Mutating a nanobody against a CpXC domain-containing protein

The starting design was a nanobody (VHH) of 125 residues, directed at a CpXC domain-containing protein. It had no clear way of sitting on this target, as no placement could be modelled with confidence. Every structure and every verdict on binding below was computed, and none was measured.

Target sequence: MVKVKYKVACPFCKTQHESEIDMAYRKDKKFNVRKSNKNLHICKNEKCSKEFIVEIDSHGGVSSMPTKSAEKDGIFPWEMIVDGKIVSIEEN

Starting nanobody: DVQLVESGGGLVNPGGSLRLSCAASGRTSSTYIMGWFRQAPGKEREFVVAIARLGYTDDAVSLEGRFTISRDNAKNTVYLQINSLRPEDTAVYYCASIEAGEILNMESESSYSYWGQGTLVTVSS

Co-folded model of the target and the binder:
Amino acid sequence: MVKVKYKVACPFCKTQHESEIDMAYRKDKKFNVRKSNKNLHICKNEKCSKEFIVEIDSHGGVSSMPTKSAEKDGIFPWEMIVDGKIVSIEEN
Amino acid sequence: DVQLVESGGGLVNPGGSLRLSCAASGRTSSTYIMGWFRQAPGKEREFVVAIARLGYTDDAVSLEGRFTISRDNAKNTVYLQINSLRPEDTAVYYCASIEAGEILNMESESSYSYWGQGTLVTVSS
Repeated sequence: MVKVKYKVACPFCKTQHESEIDMAYRKDKKFNVRKSNKNLHICKNEKCSKEFIVEIDSHGGVSSMPTKSAEKDGIFPWEMIVDGKIVSIEEN
Repeated sequence: DVQLVESGGGLVNPGGSLRLSCAASGRTSSTYIMGWFRQAPGKEREFVVAIARLGYTDDAVSLEGRFTISRDNAKNTVYLQINSLRPEDTAVYYCASIEAGEILNMESESSYSYWGQGTLVTVSS
């Protein structure tokens, strides 16, 4: 397992978030996204406080997006994807 | 603190259905995420499905939608509907929860702070 630290903005209010997730590698040294690759965030901006998902793909691409529960308000997650980035990878 | 109590386990025939319940008592903030794991004999405990308080769900892809989670926030209870039961579904099923926080990984066993004692589901062969 490795600790992946990332930066990403809330898709709603653009407040920057920095956090980490433990991930595993595949034999080909890409990330194993079937193990663990998502964090559910509650935006730290108190005026926002909305839920959003951060997802890291097998190549290390970082995205934030609303949860699908936002569809009740006419917000579709794929229309509000915000790119983030990995800032470090550390062994546990 | 929170206590999690599973119920609904038992012996069922292949192709049958079963509904498991997990009732939570204690601090409401301790059950923002509620989820189900299972451990078959001789295997590691594995993630099945989880649900957040606002209704976001995350389920294991390998289970092909046969497992449906629902949540009654007023009763602080989650339900696991298991359909089309197969002998390989035989396992102890555990309810678990993650307390409220800014960042929650629903798929990782180590994220879950509170665990029930488990309920056995046996599918006859």

Residues are numbered sequentially along each chain, without an antibody numbering scheme. All mutations were in the nanobody, and each mutant was made from and compared with the best design up to that point, called the template.

1. M106N, in CDR3, ranked lower than the starting design. It traded a long, flexible hydrophobic side chain for a short amide. Neither version settled on the target, so the drop could not be traced to a contact.

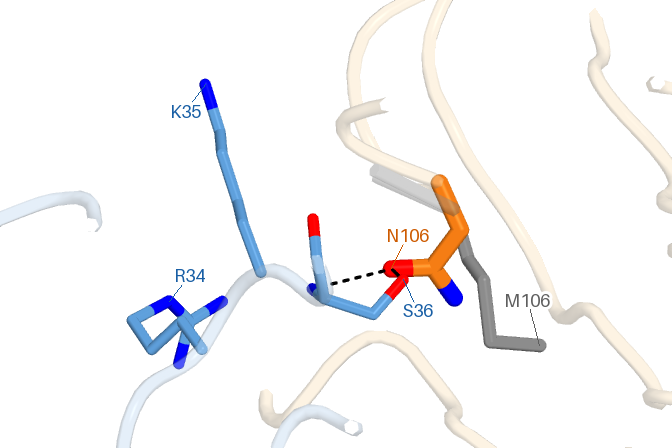
M106N near target Arg34, Lys35 and Ser36, with the old binder laid onto the new pose, the old side chain gray, the new one orange and target residues blue. Only one of the repeated predictions is pictured each time, with dashes for its possible hydrogen bonds; the description keeps to bonds found in a majority of the models.

2. Y32Q, in CDR1, was predicted to diminish binding. Glutamine can still form hydrogen bonds but lacks the flat aromatic face of tyrosine. With the placement uncertain before and after, there was no telling whether that was the cause.

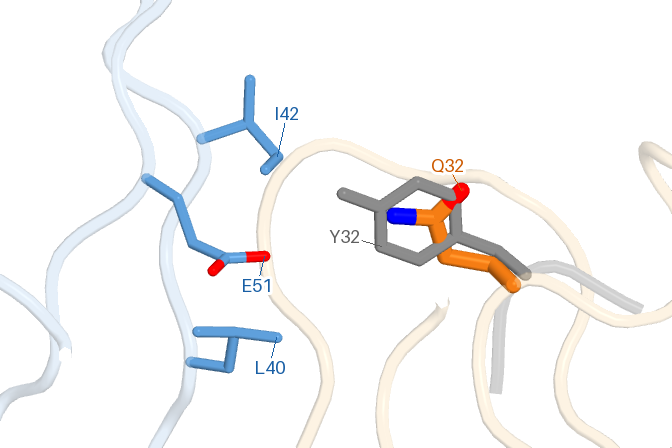
Y32Q with target Leu40, Ile42 and Glu51.

3. For N105W, in CDR3, the predicted effect was negative. A bulky indole in place of a small amide offered much more surface to bury, yet the nanobody still found no definite position on the target.

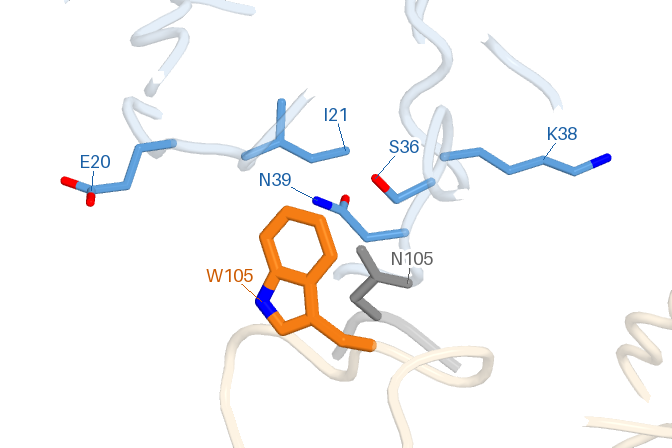
N105W with target Glu20, Ile21, Ser36, Lys38 and Asn39.

4. Y56L+E102M+I103W gave a poorer predicted binder. It removed an aromatic ring from CDR2, while CDR3 lost a negative charge and gained a large ring. No reliable complex emerged, and the three mutations could not be judged separately.

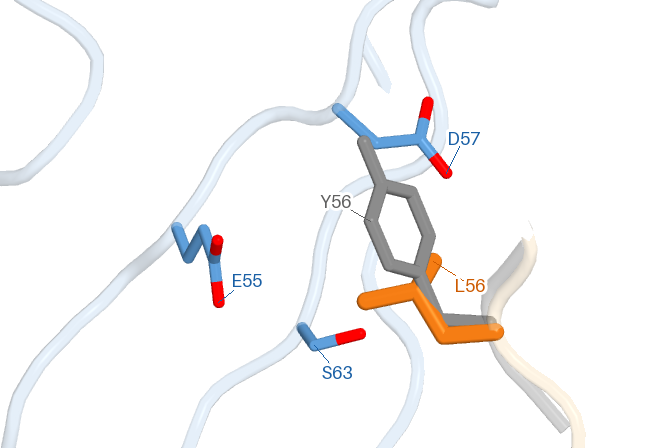
Y56L near target Glu55, Asp57 and Ser63, with the old binder laid onto the new pose.

5. N105D was predicted to be damaging. Aspartate is nearly the same shape as asparagine, so the added negative charge or the lost hydrogen-bond donor may have mattered, although there were no dependable contacts to check this against.

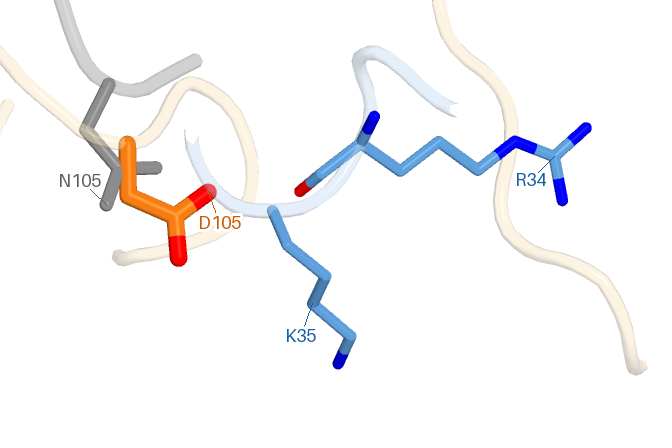
N105D near target Arg34 and Lys35, with the old binder laid onto the new pose.

6. N105T was predicted to be tolerated, ranking about level with the starting design, which stayed the template. A small, neutral polar residue thus did better here than tryptophan or aspartate, though it left the binding mode unresolved.

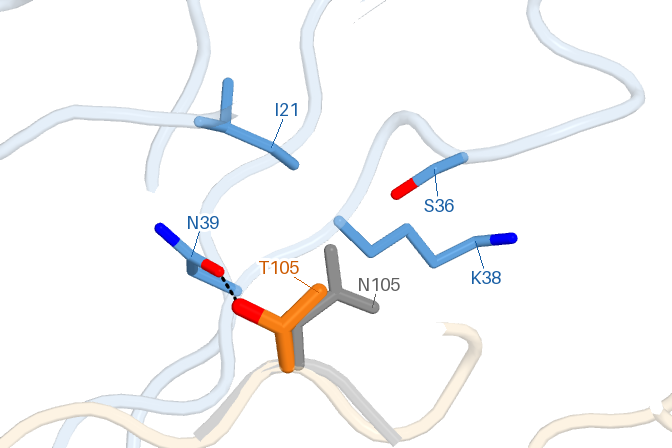
N105T with target Ile21, Ser36, Lys38 and Asn39.

7. Y32W ranked lower. Position 32 had now fared worse with both a larger aromatic and a non-aromatic polar residue, suggesting a preference for tyrosine itself. The models remained too uncertain to show why.

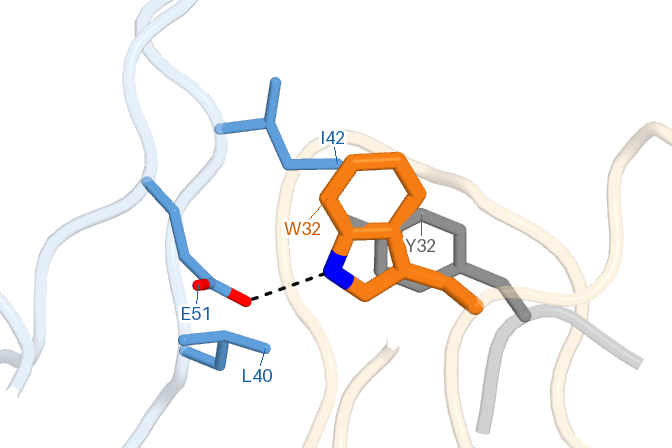
Y32W with target Leu40, Ile42 and Glu51.

8. E102L, in CDR3, was predicted to boost binding and became the template. The nanobody now took up a defined position, in which Leu102 lay against target Ile42 and the two residues shared a hydrogen bond between their backbones. Ile42 sits in a strand, so this resembled the pairing at the edge of a β-sheet. A leucine can cover an exposed isoleucine without the cost of stripping water from a carboxylate, which probably made the pairing easier.

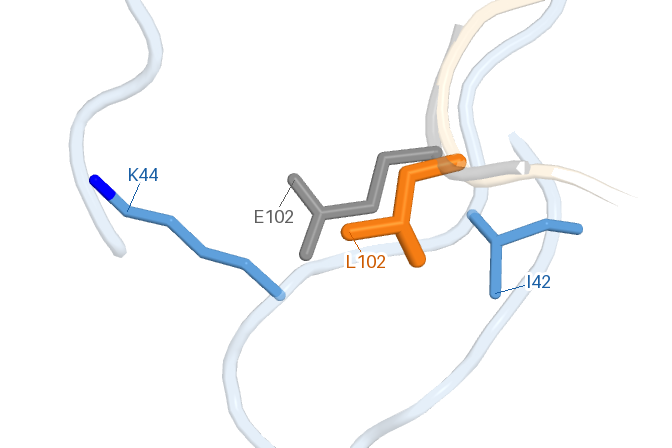
E102L with target Ile42 and Lys44.

9. With Y56F, in CDR2, the predicted effect was negative. Tyr56 had rested against target Ile53 and Thr67, and removing only its hydroxyl left the whole complex uncertain again. The hydroxyl had no evident hydrogen-bond partner, so the contacts did not explain this sensitivity.

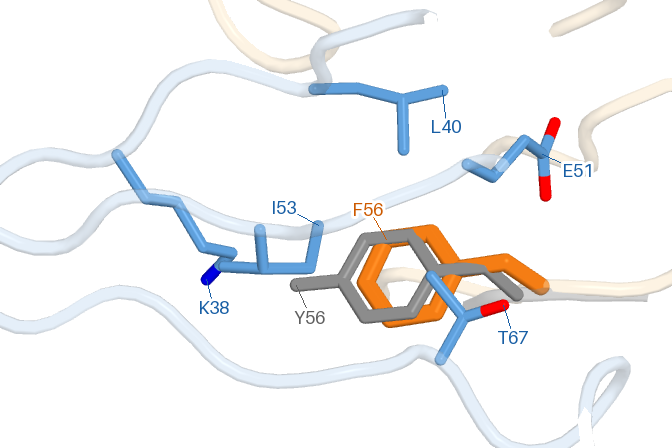
Y56F with target Lys38, Leu40, Glu51, Ile53 and Thr67.

10. E107L, in CDR3, was a poorer predicted binder. Glu107 had lain against target Ser36 and Lys38, formed a salt bridge with Lys38, and hydrogen-bonded to the backbone of Asn37 and Lys38. Leucine gave all this up for contact with target Lys35, while nanobody Ile103 picked up target Ser19. This stretch of the target seemed to need a partner capable of hydrogen bonding.

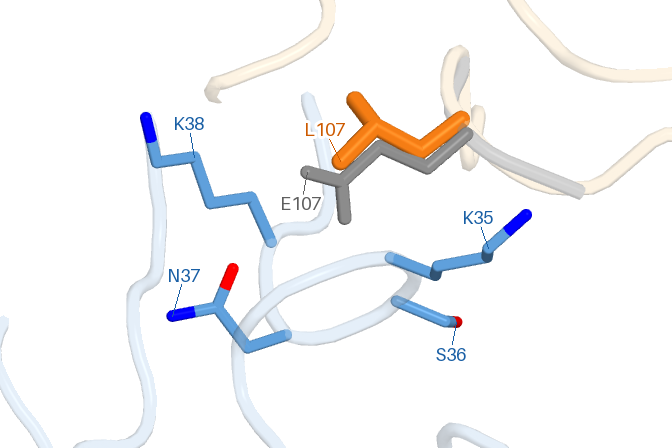
E107L with target Lys35, Ser36, Asn37 and Lys38.

11. L54H, in CDR2, was predicted to diminish binding. Histidine touched target Glu51 just as leucine had, without forming a hydrogen bond to it, and nanobody Glu107 lost its contact with target Ser36. The rigid ring may have fitted awkwardly and shifted the nanobody with no polar gain in return.

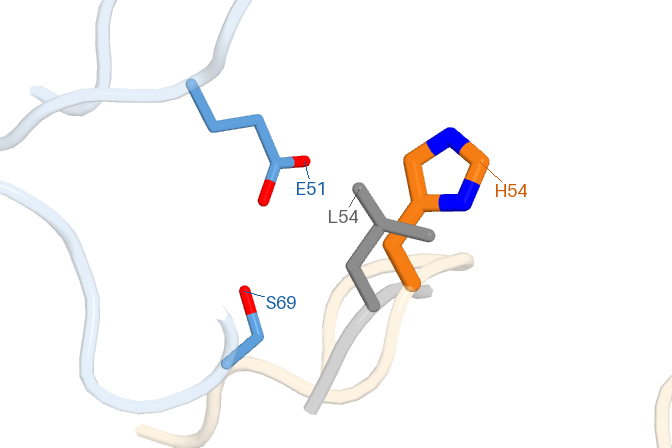
L54H with target Glu51 and Ser69.

12. D58P, also in CDR2, ranked far lower. Asp58 had formed a salt bridge with target Lys38, and with proline the nanobody could no longer be placed reliably. Proline also restricts the backbone and removes its amide hydrogen, so distortion of the nanobody could have counted as much as the missing charge.

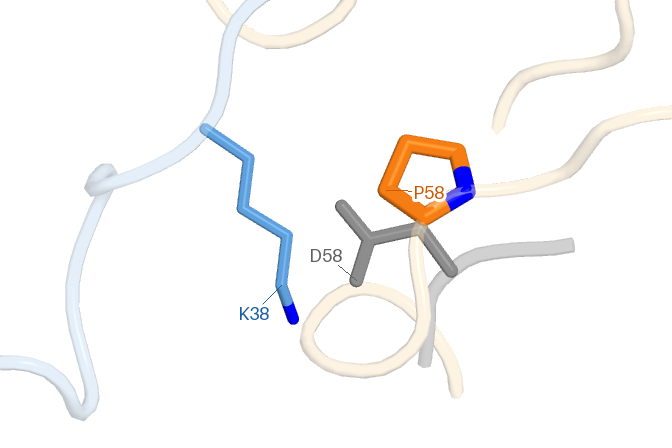
D58P with target Lys38.

13. E107Q was predicted to be advantageous and was carried forward. Glutamine gave up the salt bridge and packing with target Lys38, but kept the contact with Ser36 and the hydrogen bonds to the backbone of Asn37 and Lys38. It also added a hydrogen bond to the Asn37 side chain. Set beside the leucine mutant, this suggested that hydrogen bonding mattered more than charge here, and an amide can donate as well as accept.

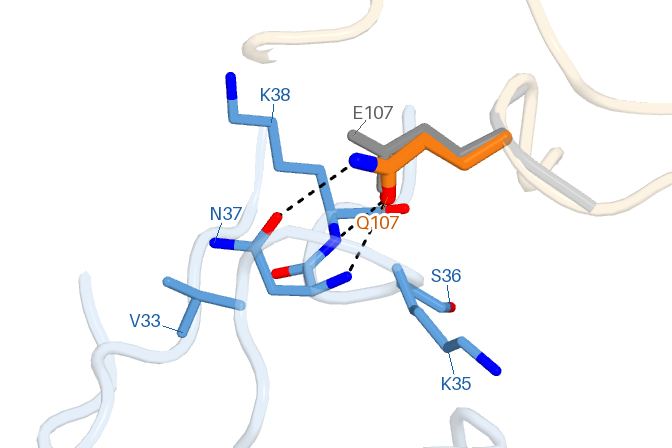
E107Q with target Val33, Lys35, Ser36, Asn37 and Lys38.

14. G55Q, in CDR2, ranked lower. Neither residue made a consistent contact with the target, so the interface offered no direct explanation. Glycine can adopt backbone angles that strain other residues, and the loop may have relied on that freedom to position neighbouring Tyr56.

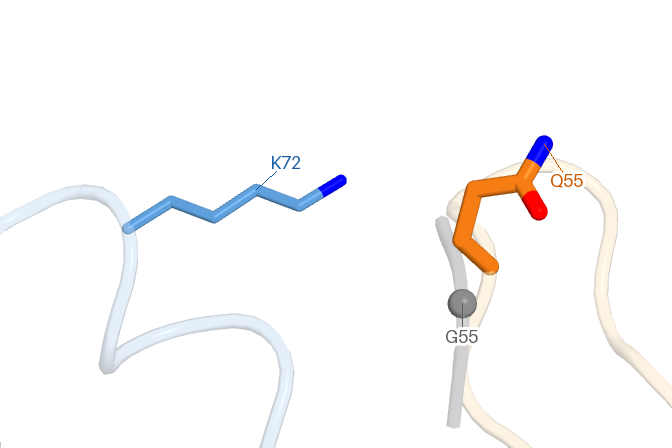
G55Q with target Lys72.

15. Y56S was predicted to be severely damaging. In this template Tyr56 spanned target Leu40, Ile53 and Thr67. Serine hydrogen-bonded to Thr67 and still touched it, but lost both hydrophobic partners, and the new bond apparently could not make up for leaving them uncovered. Since phenylalanine had also fallen short, neither a ring nor a hydroxyl alone seemed able to stand in for tyrosine.

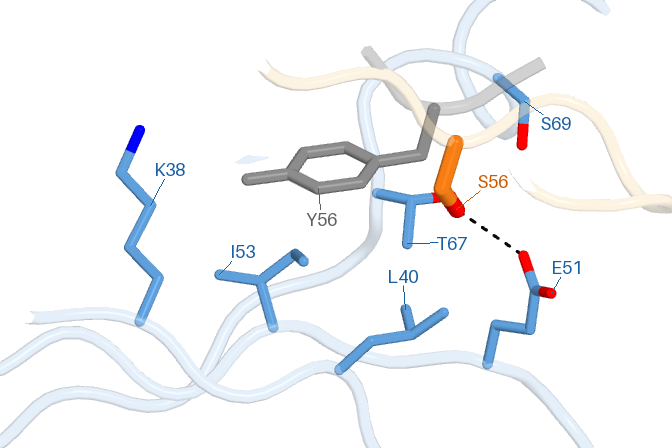
Y56S with target Lys38, Leu40, Glu51, Ile53, Thr67 and Ser69.

16. Y32A+L102F+Q107Y was a much poorer predicted binder, with no trustworthy placement. It disturbed three anchors at once: the hydrogen bond from Tyr32 to target Glu51, the pairing of Leu102 with target Ile42, and the hold of Gln107 on target Ser36 to Lys38. Alanine cannot make the first, and aromatic rings may have crowded the other two, but no single mutation could be blamed.

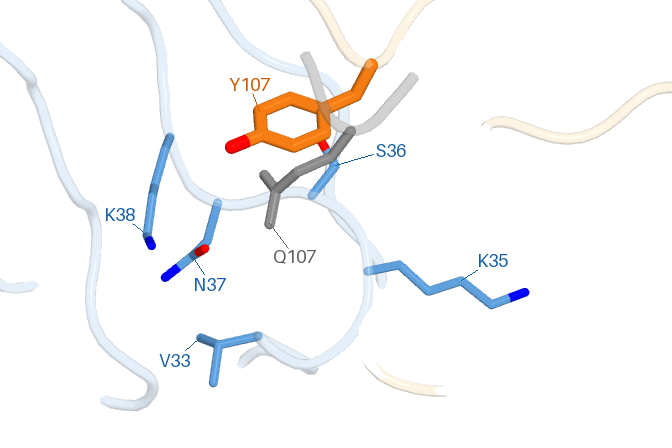
Q107Y with target Val33, Lys35, Ser36, Asn37 and Lys38.

17. For L54S the predicted effect was positive, and the mutant became the template. Leucine had merely pressed against target Glu51, whereas serine formed a hydrogen bond with it. A small hydroxyl is a natural partner for a carboxylate. Given the histidine result, polarity alone was probably insufficient, and the donor also needed the right size and geometry.

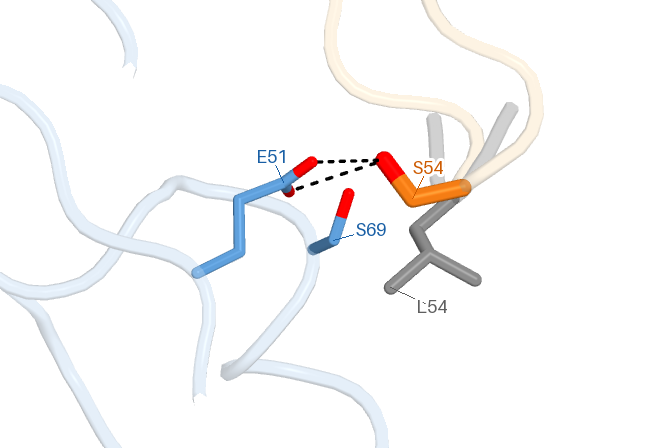
L54S with target Glu51 and Ser69.

18. I103T, in CDR3, ranked higher and was kept. Both residues lay against target Asn39 and His41, so the contacts did not account for the gain. Threonine retains the β-branching that suits an extended backbone, and its hydroxyl may simply have been more comfortable beside two polar side chains.

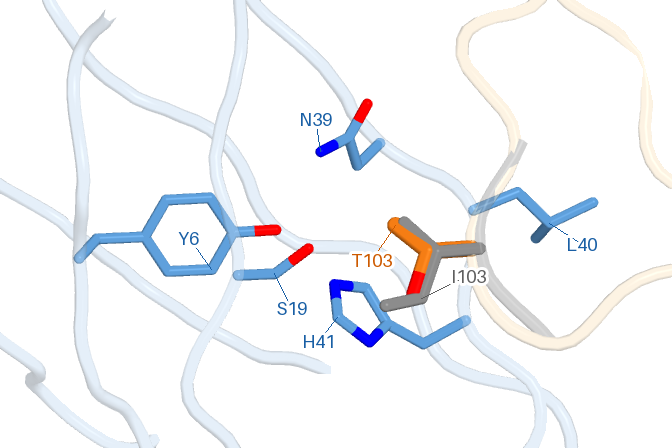
I103T with target Tyr6, Ser19, Asn39, Leu40 and His41.

19. L104Y+N105Q+S111R, all in CDR3, was predicted to boost binding and was adopted. Tyr104 kept the backbone-to-backbone hydrogen bond that leucine had made with target Leu40, and added packing on Leu40 and a hydrogen bond from its own backbone to Asn39. Gln105 retained asparagine's hydrogen bond to target Ser36, but also reached Ile21 and Asp22, bonding to the backbone of Asp22 and, through its own backbone, to Asn39. Arg111 formed a salt bridge with target Asp22, where serine had made no lasting contact. Elsewhere, Tyr32 came to rest on target Ile42 and Leu102 on target Lys44. The losses were the salt bridge from Asp58 to target Lys38, the contact of Thr103 with target Asn39, and the bond from Gln107 to the backbone of target Asn37. Extending the interface to a second strand plausibly outweighed these, though the credit could not be divided among the three mutations.

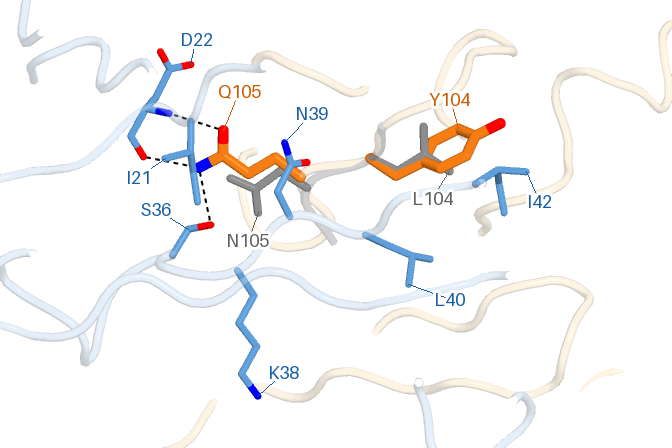
L104Y and N105Q with target Ile21, Asp22, Ser36, Lys38, Asn39, Leu40 and Ile42.

That mutant was the best design overall, carrying L54S+E102L+I103T+L104Y+N105Q+E107Q+S111R. It ranked far higher than the starting design, and its interface was predicted with confidence.

Final nanobody: DVQLVESGGGLVNPGGSLRLSCAASGRTSSTYIMGWFRQAPGKEREFVVAIARSGYTDDAVSLEGRFTISRDNAKNTVYLQINSLRPEDTAVYYCASIEAGLTYQMQSESRYSYWGQGTLVTVSS

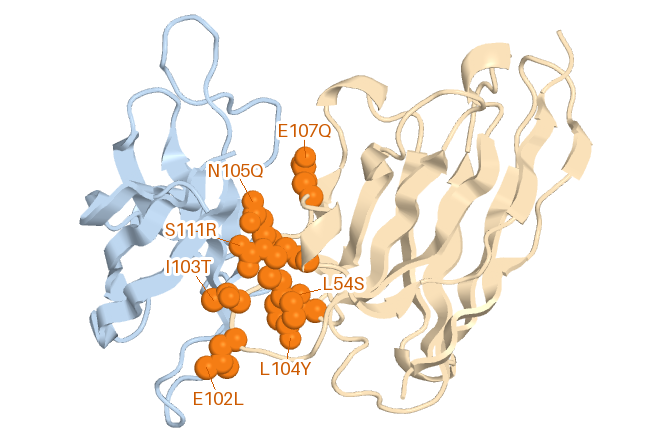
The whole final complex, with the target pale blue, the nanobody pale orange and the side chains that differ from the start as orange spheres.

The predictions favored a binder that laid CDR3 along the target strand from Asn39 to Ile42, with positions 102 and 104 pairing through their backbones. The hydrophobic residues of that strand called for nonpolar cover: leucine at 102 over target Ile42, and Tyr104 and Met106 over target Leu40. Between them, a small polar threonine at 103 suited target His41. Tyrosine was preferred at 56, across target Leu40, Ile53 and Thr67, and at 32, where it met target Ile42 and Glu51.

Around this core the predictions favored mostly neutral hydrogen-bonding groups. Serine at 54 ended up bonded to target Glu51 and Ser69, and glutamine did best at 107, although only its packing on target Ser36 persisted in the final model. Gln105 and Arg111 engaged target Asp22, but were tested only together with Tyr104. The salt bridges to target Lys38 appeared dispensable. On this computed evidence, the things to avoid were glutamate at 102, leucine at 107, a bulky residue at 54, tryptophan or aspartate at 105, proline at 58, and replacing Tyr32, Gly55, Tyr56 or Met106.